How does a small helical protein grip a surface made largely of loops? This site on a glutaredoxin domain-containing protein from a Thorarchaeota archaeon mixes greasy side chains, exposed backbone and charges of both signs. A binder has to cover the greasy parts without stranding a polar group away from water. All structures and binding outcomes here are calculated, and none has been measured.

The target sequence is: MPIGQPFQNLYQQRSSQILQPIRRENVAAVARTEIYTAPECPHSKALKEFLNENKIPYDEKCVLTSPETLGELKEVSGQMAVPVTVIEGEAFVGFDRRAQRRIKRKLGV

The starting binder, a 71-residue minibinder, is: SDDDEEEMVRLLIELFRFSSGDEPYLKYLYKILKDIYERTTNPEIKKEIEKVLKEIEEKLRKIKEEKRRKQ

Structure prediction before any mutation:
Amino acid sequence: MPIGQPFQNLYQQRSSQILQPIRRENVAAVARTEIYTAPECPHSKALKEFLNENKIPYDEKCVLTSPETLGELKEVSGQMAVPVTVIEGEAFVGFDRRAQRRIKRKLGV
Amino acid sequence: SDDDEEEMVRLLIELFRFSSGDEPYLKYLYKILKDIYERTTNPEIKKEIEKVLKEIEEKLRKIKEEKRRKQ
Repeated sequence: MPIGQPFQNLYQQRSSQILQPIRRENVAAVARTEIYTAPECPHSKALKEFLNENKIPYDEKCVLTSPETLGELKEVSGQMAVPVTVIEGEAFVGFDRRAQRRIKRKLGV
Repeated sequence: SDDDEEEMVRLLIELFRFSSGDEPYLKYLYKILKDIYERTTNPEIKKEIEKVLKEIEEKLRKIKEEKRRKQ
């Protein structure tokens, strides 16, 4: 029997220095999942809650960080709106019910 | 470009409208809008930003007054 917690330590080490073996389906979406958000935006908060509940790692870019980040928003989605979820180069704008369904389908959740 | 700047300003104003009155959030928006205000050469954008900056200043002033009353 493997020692559960010590092997999880190796798992944590993977996040800092070593490749992390994650399920391939989730790795592809996770490695390329980026979100563009703003503080106090209800849909941005809901998007993050959804991704966290489904254990989908993501890179978050707050659009208030810089003008360059705002420019990226327009380039990836064609709109100056938040949130935006980018998965494998495909942008999903907002987090209304339609956007949620499309994001779920893209992520396989 | 002027079109990109205008779209950016419109988003920032929308984010101000989402504001619940949270002081750190208002200060953050103020800083970003102020920076654009000082850099922009578009008089219409400058006018729009000036209006919003005054609104944020008033909200921050009211927050200071409430803090003073509560000590």

From the binder's first helix, E7 forms a salt bridge with target K74, E7 and L11 rest on target M80, M8 meets L70, and L15 lies against A38 and L64. The following loop and second helix face target P39, E40 and L64. Each step makes one change to the working design, the best so far.

## Step 1: Y25

Binder Y25, in the second helix, lies against target P39 and E40 and hydrogen-bonds to the P39 backbone. Does changing Y to T at position 25 leave predicted binding unchanged? No, it goes down. The variant has no reliable placement on the target. Threonine may be a poor substitute because it is short and its branched shape suits helices badly.

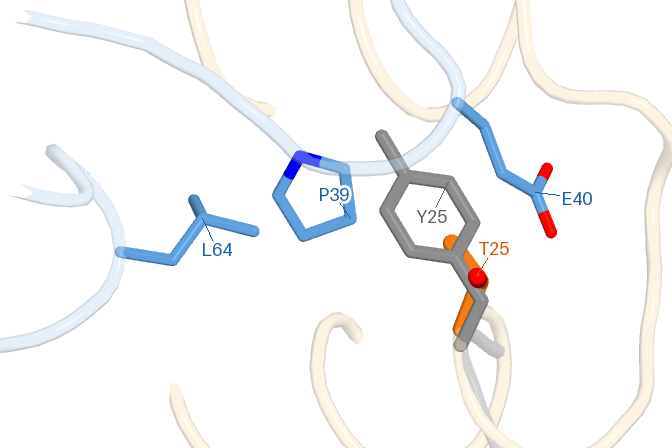
Y to T at position 25 near target P39, E40 and L64, with the old side chain gray, the new one orange and target residues blue. Each close-up shows one of several predicted models, with close polar atoms joined by dashes; the discussion ignores those that don't recur across predictions.

## Step 2: L15

Binder L15 sits against target A38 and L64. Suppose someone changed L to Q at position 15. Would that be a predicted upgrade? No, a downgrade. The complex becomes uncertain, plausibly because a polar amide is ill suited to these nonpolar neighbors.

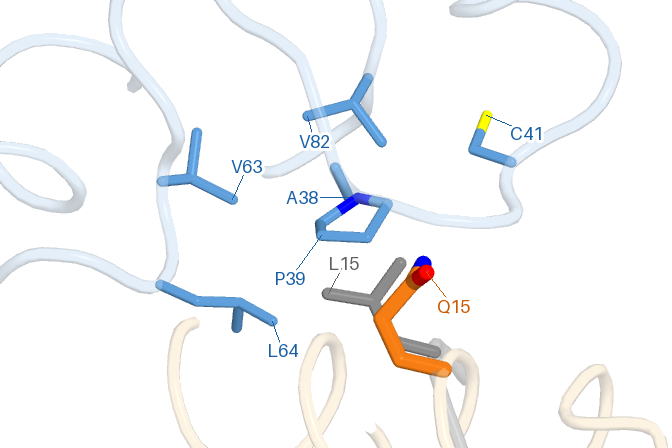
L to Q at position 15, with target A38, V63, L64 and V82.

## Step 3: D22

In the binder's loop, D22 lies near target E40, and both are negative. With D to P at position 22, is modelled binding tightened or loosened? Seemingly neither. Proline removes the like charge, but no trustworthy arrangement emerges to show what it touches.

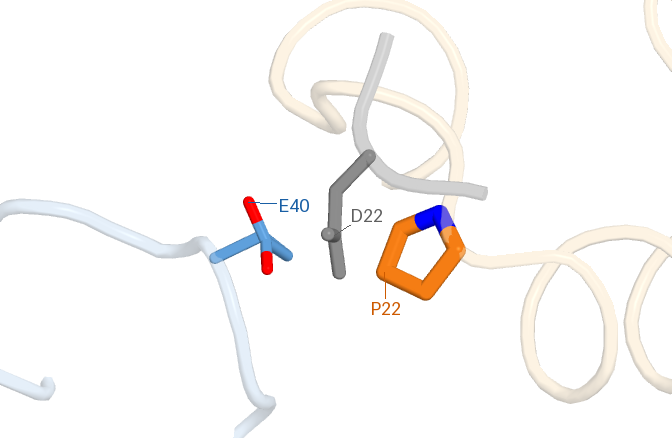
D to P at position 22, beside target E40.

## Step 4: Y25

Binder Y25 still contacts target P39 and E40. Does Y to N at position 25 leave computed binding unchanged? Yes, about unchanged. Asparagine keeps contact with P39 but loses E40 and the backbone hydrogen bond. The ring appears dispensable in this design, though the contacts do not explain why asparagine fares better than threonine.

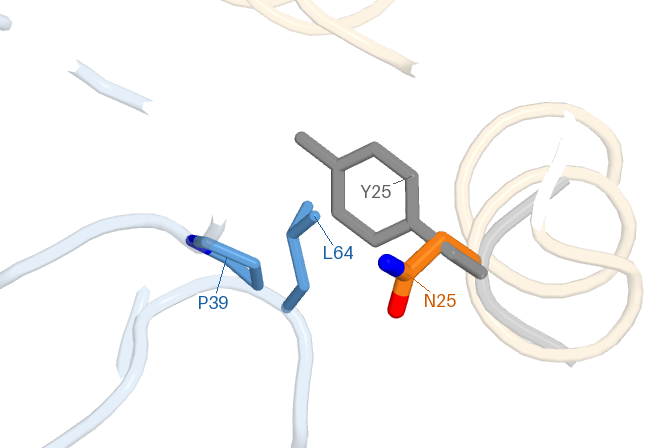
Y to N at position 25, with target P39 and L64.

## Step 5: S20

The binder's loop residue S20 makes a backbone hydrogen bond with target E40. Suppose position 20 went from S to R. Would predicted binding get an upgrade? No, more of a wash. Arginine could in principle pair with E40, but the variant's position is too uncertain to show this. The starting binder remains the working design.

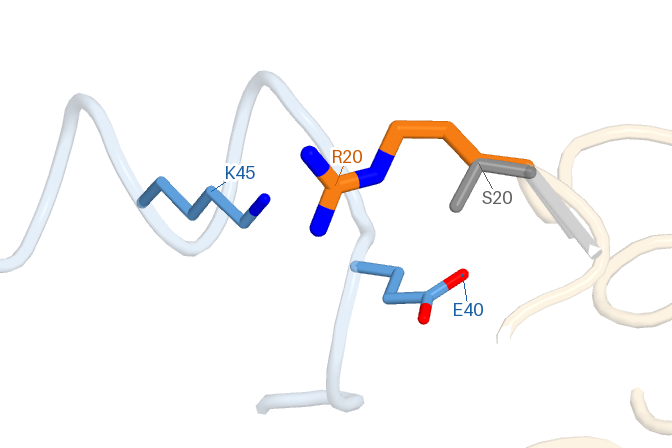
S to R at position 20, with target E40 and K45.

## Step 6: P24

Binder P24, near the start of the second helix, has no consistent contact with the target. With P to R at position 24, is predicted binding tightened or loosened? Tightened, by the look of it, and the change is kept. Arginine finds no lasting partner either, so contacts do not explain the gain. Its positive charge might help indirectly, near acidic binder D22 and E23.

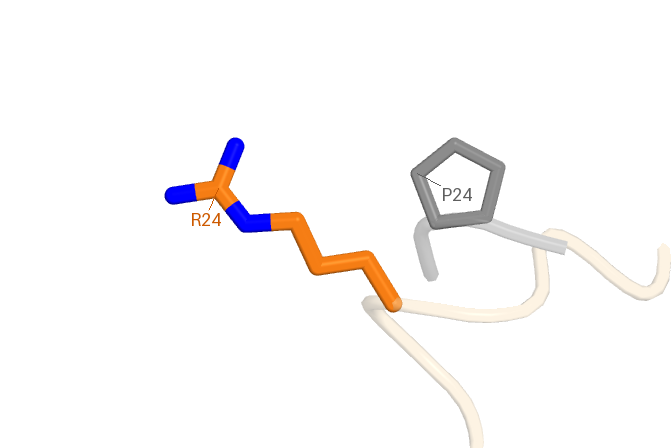
P to R at position 24, with no target residue close enough to draw.

## Step 7: Y28

In the working design, binder Y28 leans on target L64 from the second helix. Does Y to V at position 28 leave modelled binding unchanged? No, it goes up, and V28 joins R24 in the working design. Valine still touches L64. A compact nonpolar group may supply that contact with less bulk to accommodate.

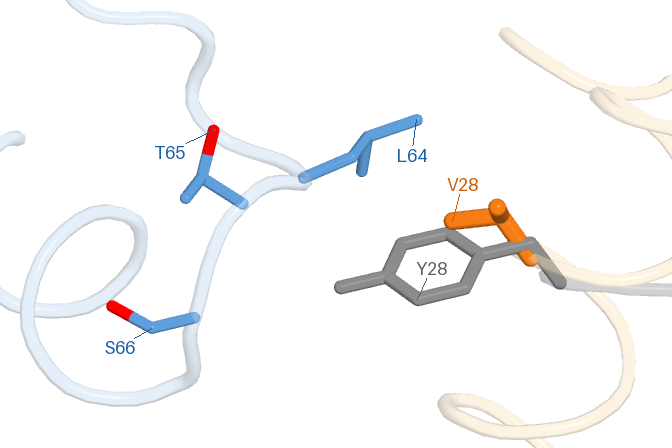
Y to V at position 28, with target L64, T65 and S66.

## Step 8: S19

Binder S19, in the loop, only grazes target E40. Suppose S became F at position 19. Would that be an upgrade in predicted binding? No, a large downgrade. The ring merely brushes P39 and E40. Binder L12 gains contact with target L70, but Y25 loses both its hydrogen bond to P39 and its contact with E40. The added bulk seems to disturb its neighbors for little return.

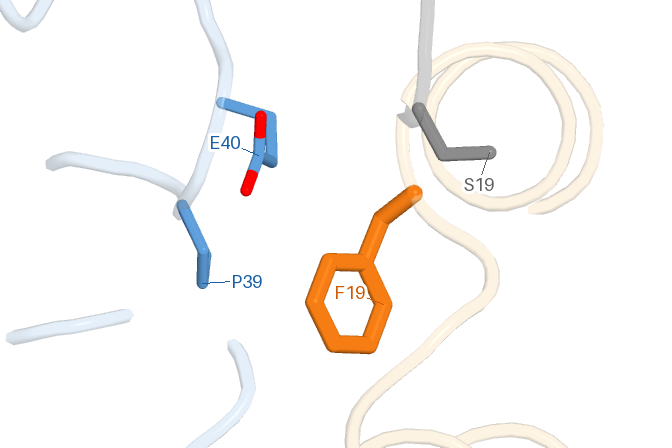
S to F at position 19, with target P39 and E40.

## Step 9: I32

Binder I32, further along the second helix, rests against target L64. With I to K at position 32, is computed binding tightened or loosened? Tightened greatly, by the look of it, and K32 is carried forward. Lysine hydrogen-bonds to the L64 backbone, reaching a polar partner that isoleucine's side chain cannot use.

The binder also settles differently. Its D4 leaves a salt bridge with target K74 for P67, its M8 moves from L70 to L64, and R10 replaces E7 against M80. The gain probably reflects this new seating as well as the hydrogen bond.

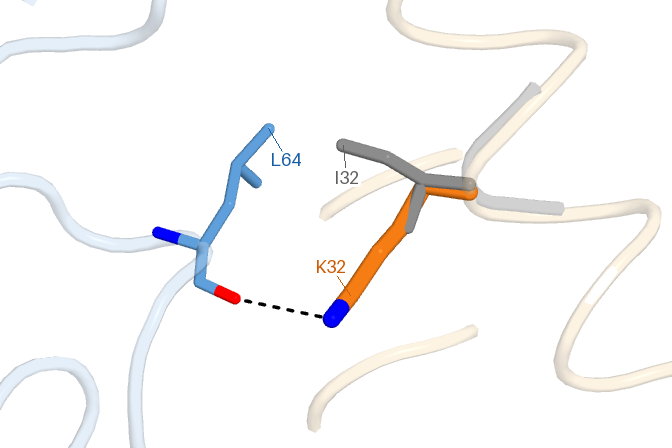
I to K at position 32, beside target L64.

## Step 10: L15

Binder L15 now lightly touches target A38, L64, M80, A81 and V82. Does L to E at position 15 leave predicted binding unchanged? No, it goes down sharply. Glutamate contacts A38, E40 and L64 and hydrogen-bonds to the backbone of E40 and C41. However, the binder slips toward its earlier seating, with D4 at target K74, E7 on M80 and M8 on L70. The new bonds probably cannot repay that move and the cost of taking a charge out of water.

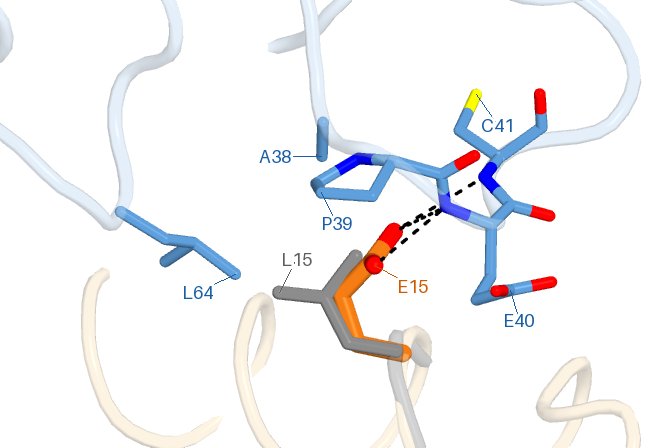
L to E at position 15, with target A38, E40, C41 and L64.

## Step 11: S19

In the current seating, binder S19 has no regular partner on the target. Suppose S to F at position 19 were made here. Would it be a predicted upgrade? No, a steep downgrade again. The ring reaches target P42 and binder L12 meets L64, but binder R10 loses M80. In both settings, a large ring in this loop appears to unsettle contacts elsewhere.

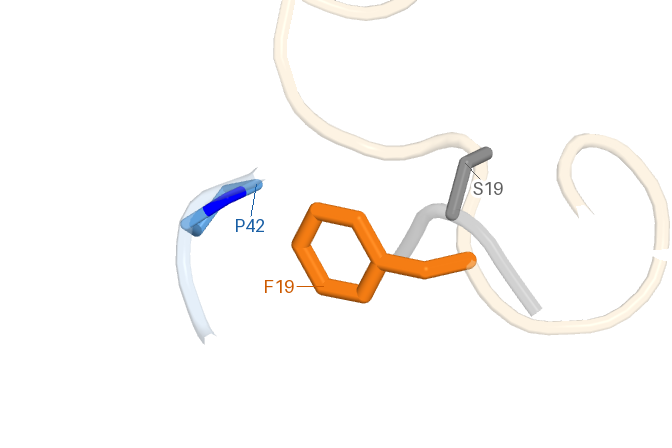
S to F at position 19, beside target P42.

## Step 12: E7

Binder E7, in the first helix, forms a salt bridge with target K74. With E to D at position 7, is modelled binding tightened or loosened? Much loosened, by the look of it. Aspartate keeps the bridge and touches M80, but binder D4 and M8 return to their earlier partners and R10 leaves M80. Being one carbon shorter, aspartate may reach K74 only by pulling the helix out of place.

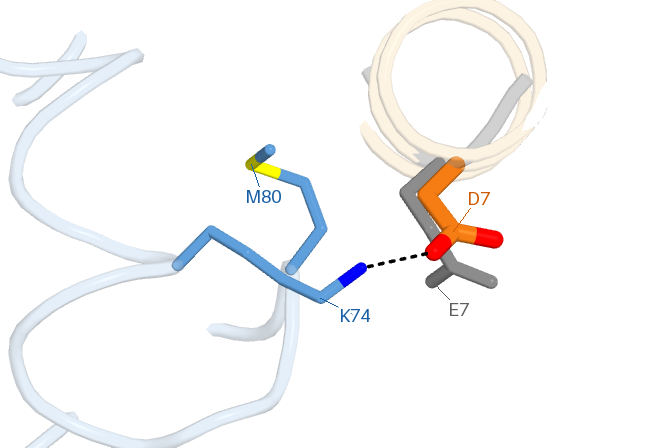
E to D at position 7, with target K74 and M80.

## Step 13: E23

Binder E23, at the start of the second helix, makes no sustained target contact. Does E to P at position 23 leave computed binding unchanged? No, it goes down. Proline also stays clear of the target, so the contacts offer no explanation. It might restrict the turn into the helix.

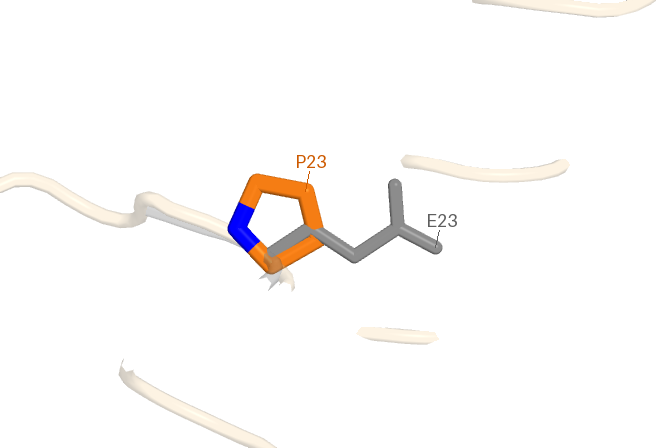
E to P at position 23, with no target residue near enough to show.

## Step 14: E14

Binder E14 lies against target M80 from the first helix. Suppose someone changed E to F at position 14. Would predicted binding be upgraded? No, heavily downgraded. Although aromatic rings often pair well with methionine, this one finds no stable contact, and the binder drifts back toward its earlier seating. A flexible side chain may fit beside M80 where a rigid ring cannot.

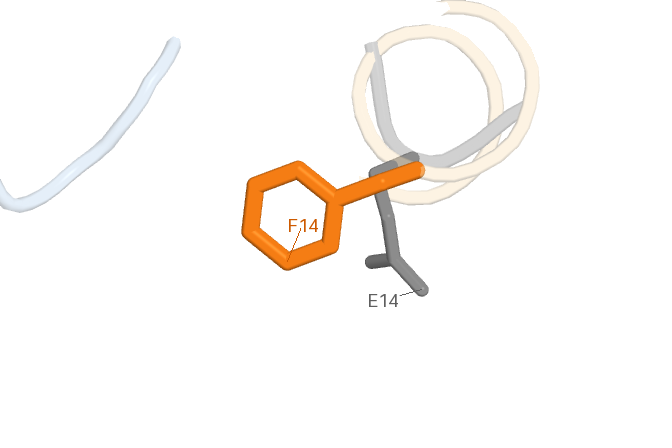
E to F at position 14, with no target residue within drawing range.

## Step 15: E14

The working design retains E14 against target M80. With E to P at position 14, is predicted binding tightened or loosened? Greatly loosened, it seems. Proline still touches M80, and binder M8 gains target S66, P67 and L70. But the bridge from binder E7 to K74 is lost, as are the contacts of R10 with M80 and L11 with V63. Proline lacks the backbone NH that a helix needs, so it probably distorts this stretch.

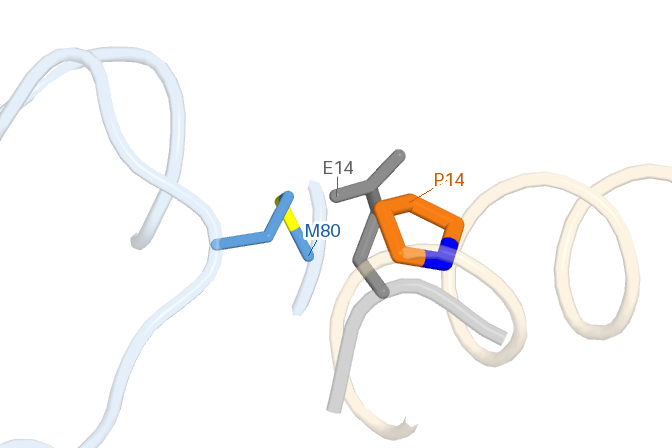
E to P at position 14, beside target M80.

## Step 16: L15

Binder L15 skims the nonpolar patch around target A38, L64 and V82. Does L to Y at position 15 leave modelled binding unchanged? No, it falls a long way, and the binder has no dependable placement. Tyrosine may be too bulky. Taken with glutamine and glutamate, this suggests a space suited to a medium, nonpolar side chain.

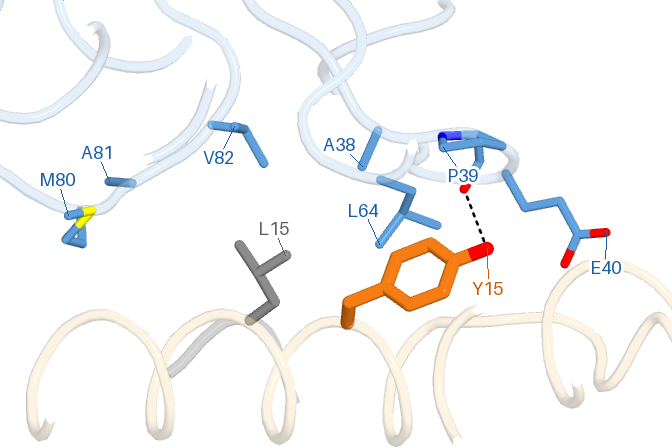
L to Y at position 15, with target A38, L64, M80, A81 and V82.

## Step 17: Y25

Binder Y25 now spreads across target A38, E40, C41 and P42. Suppose Y to N at position 25 were repeated in this design. Would it be a predicted upgrade? No, a large downgrade. Asparagine touches only P39, and the first helix reverts to its earlier contacts. The same change was neutral in step 4, so the ring seems to have become important with the new seating. A tolerated change need not stay tolerated.

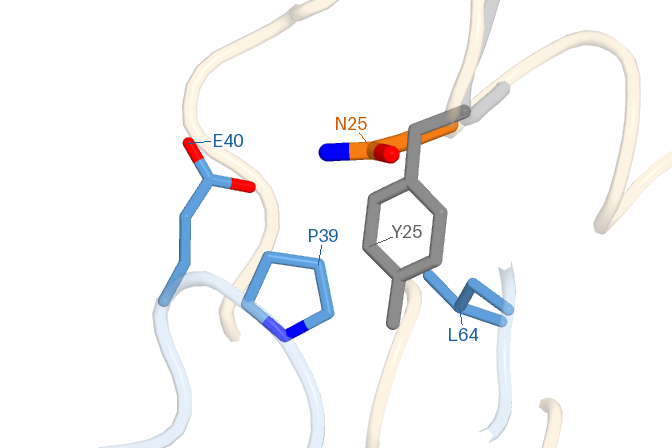
Y to N at position 25, with target P39, E40 and L64.

## Step 18: E7

Binder E7 pairs with the positive charge of target K74. With E to R at position 7, is computed binding tightened or loosened? Strongly loosened, by the look of it. No convincing complex is predicted. Arginine probably turns an attraction into a repulsion.

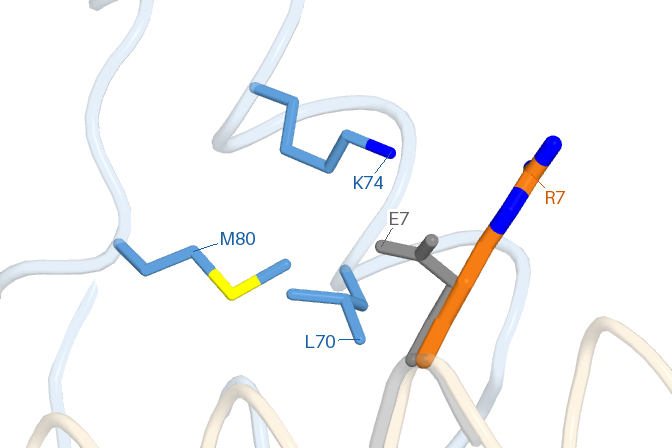
E to R at position 7, with target L70, K74 and M80.

## Step 19: E7

Binder E7 and its bridge to target K74 remain in the working design. Does E to W at position 7 leave predicted binding unchanged? No, it drops steeply, and where the binder sits is unclear. Tryptophan adds bulk and cannot form the salt bridge. With aspartate and arginine, it suggests that both charge and reach matter here.

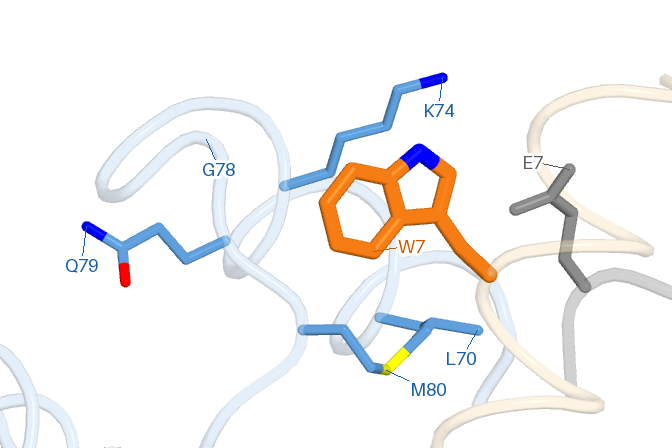
E to W at position 7, with target L70, K74 and M80.

## What this target wants

The best design is the one from step 9. It carries P to R at position 24, Y to V at position 28 and I to K at position 32, and is predicted to bind far better than the start, with a confidently modelled interface.

Its sequence is: SDDDEEEMVRLLIELFRFSSGDERYLKVLYKKLKDIYERTTNPEIKKEIEKVLKEIEEKLRKIKEEKRRKQ

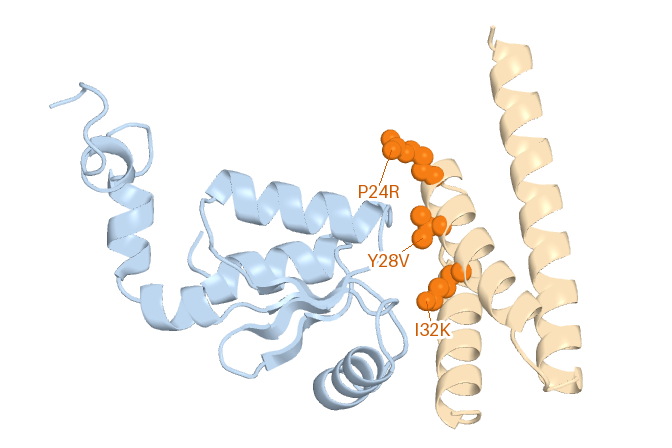
The whole final complex, with the target pale blue, the binder pale orange and side chains that differ from the start as orange spheres.

On the binder's first helix, the predictions favor glutamate at position 7 to reach target K74, a medium nonpolar residue such as leucine at 15, and glutamate over a ring or proline at 14, beside target M80. Binder L11 covers target V63, L70 and M80, while D4, M8 and R10 meet P67, L64 and M80 respectively. Those positions are never varied, so their preferences remain open.

On the second helix, the predictions favor tyrosine at 25 across target A38, E40, C41 and P42, and lysine at 32 to hydrogen-bond to the L64 backbone. They also favor compact valine at 28, which ends up against target P39 and E40, and arginine at 24, which ends up against E40. In the loop, binder D22 rests on target P42.

The predictions disfavor phenylalanine at binder positions 14 and 19, proline at 14 and 23, polar or bulky replacements at 15, a small residue at 25 in the final seating, and a shorter, positive or aromatic side chain at 7. Above all, they favor preserving the seating that arrives with K32, since changes that gain a local contact while disturbing it fare much worse.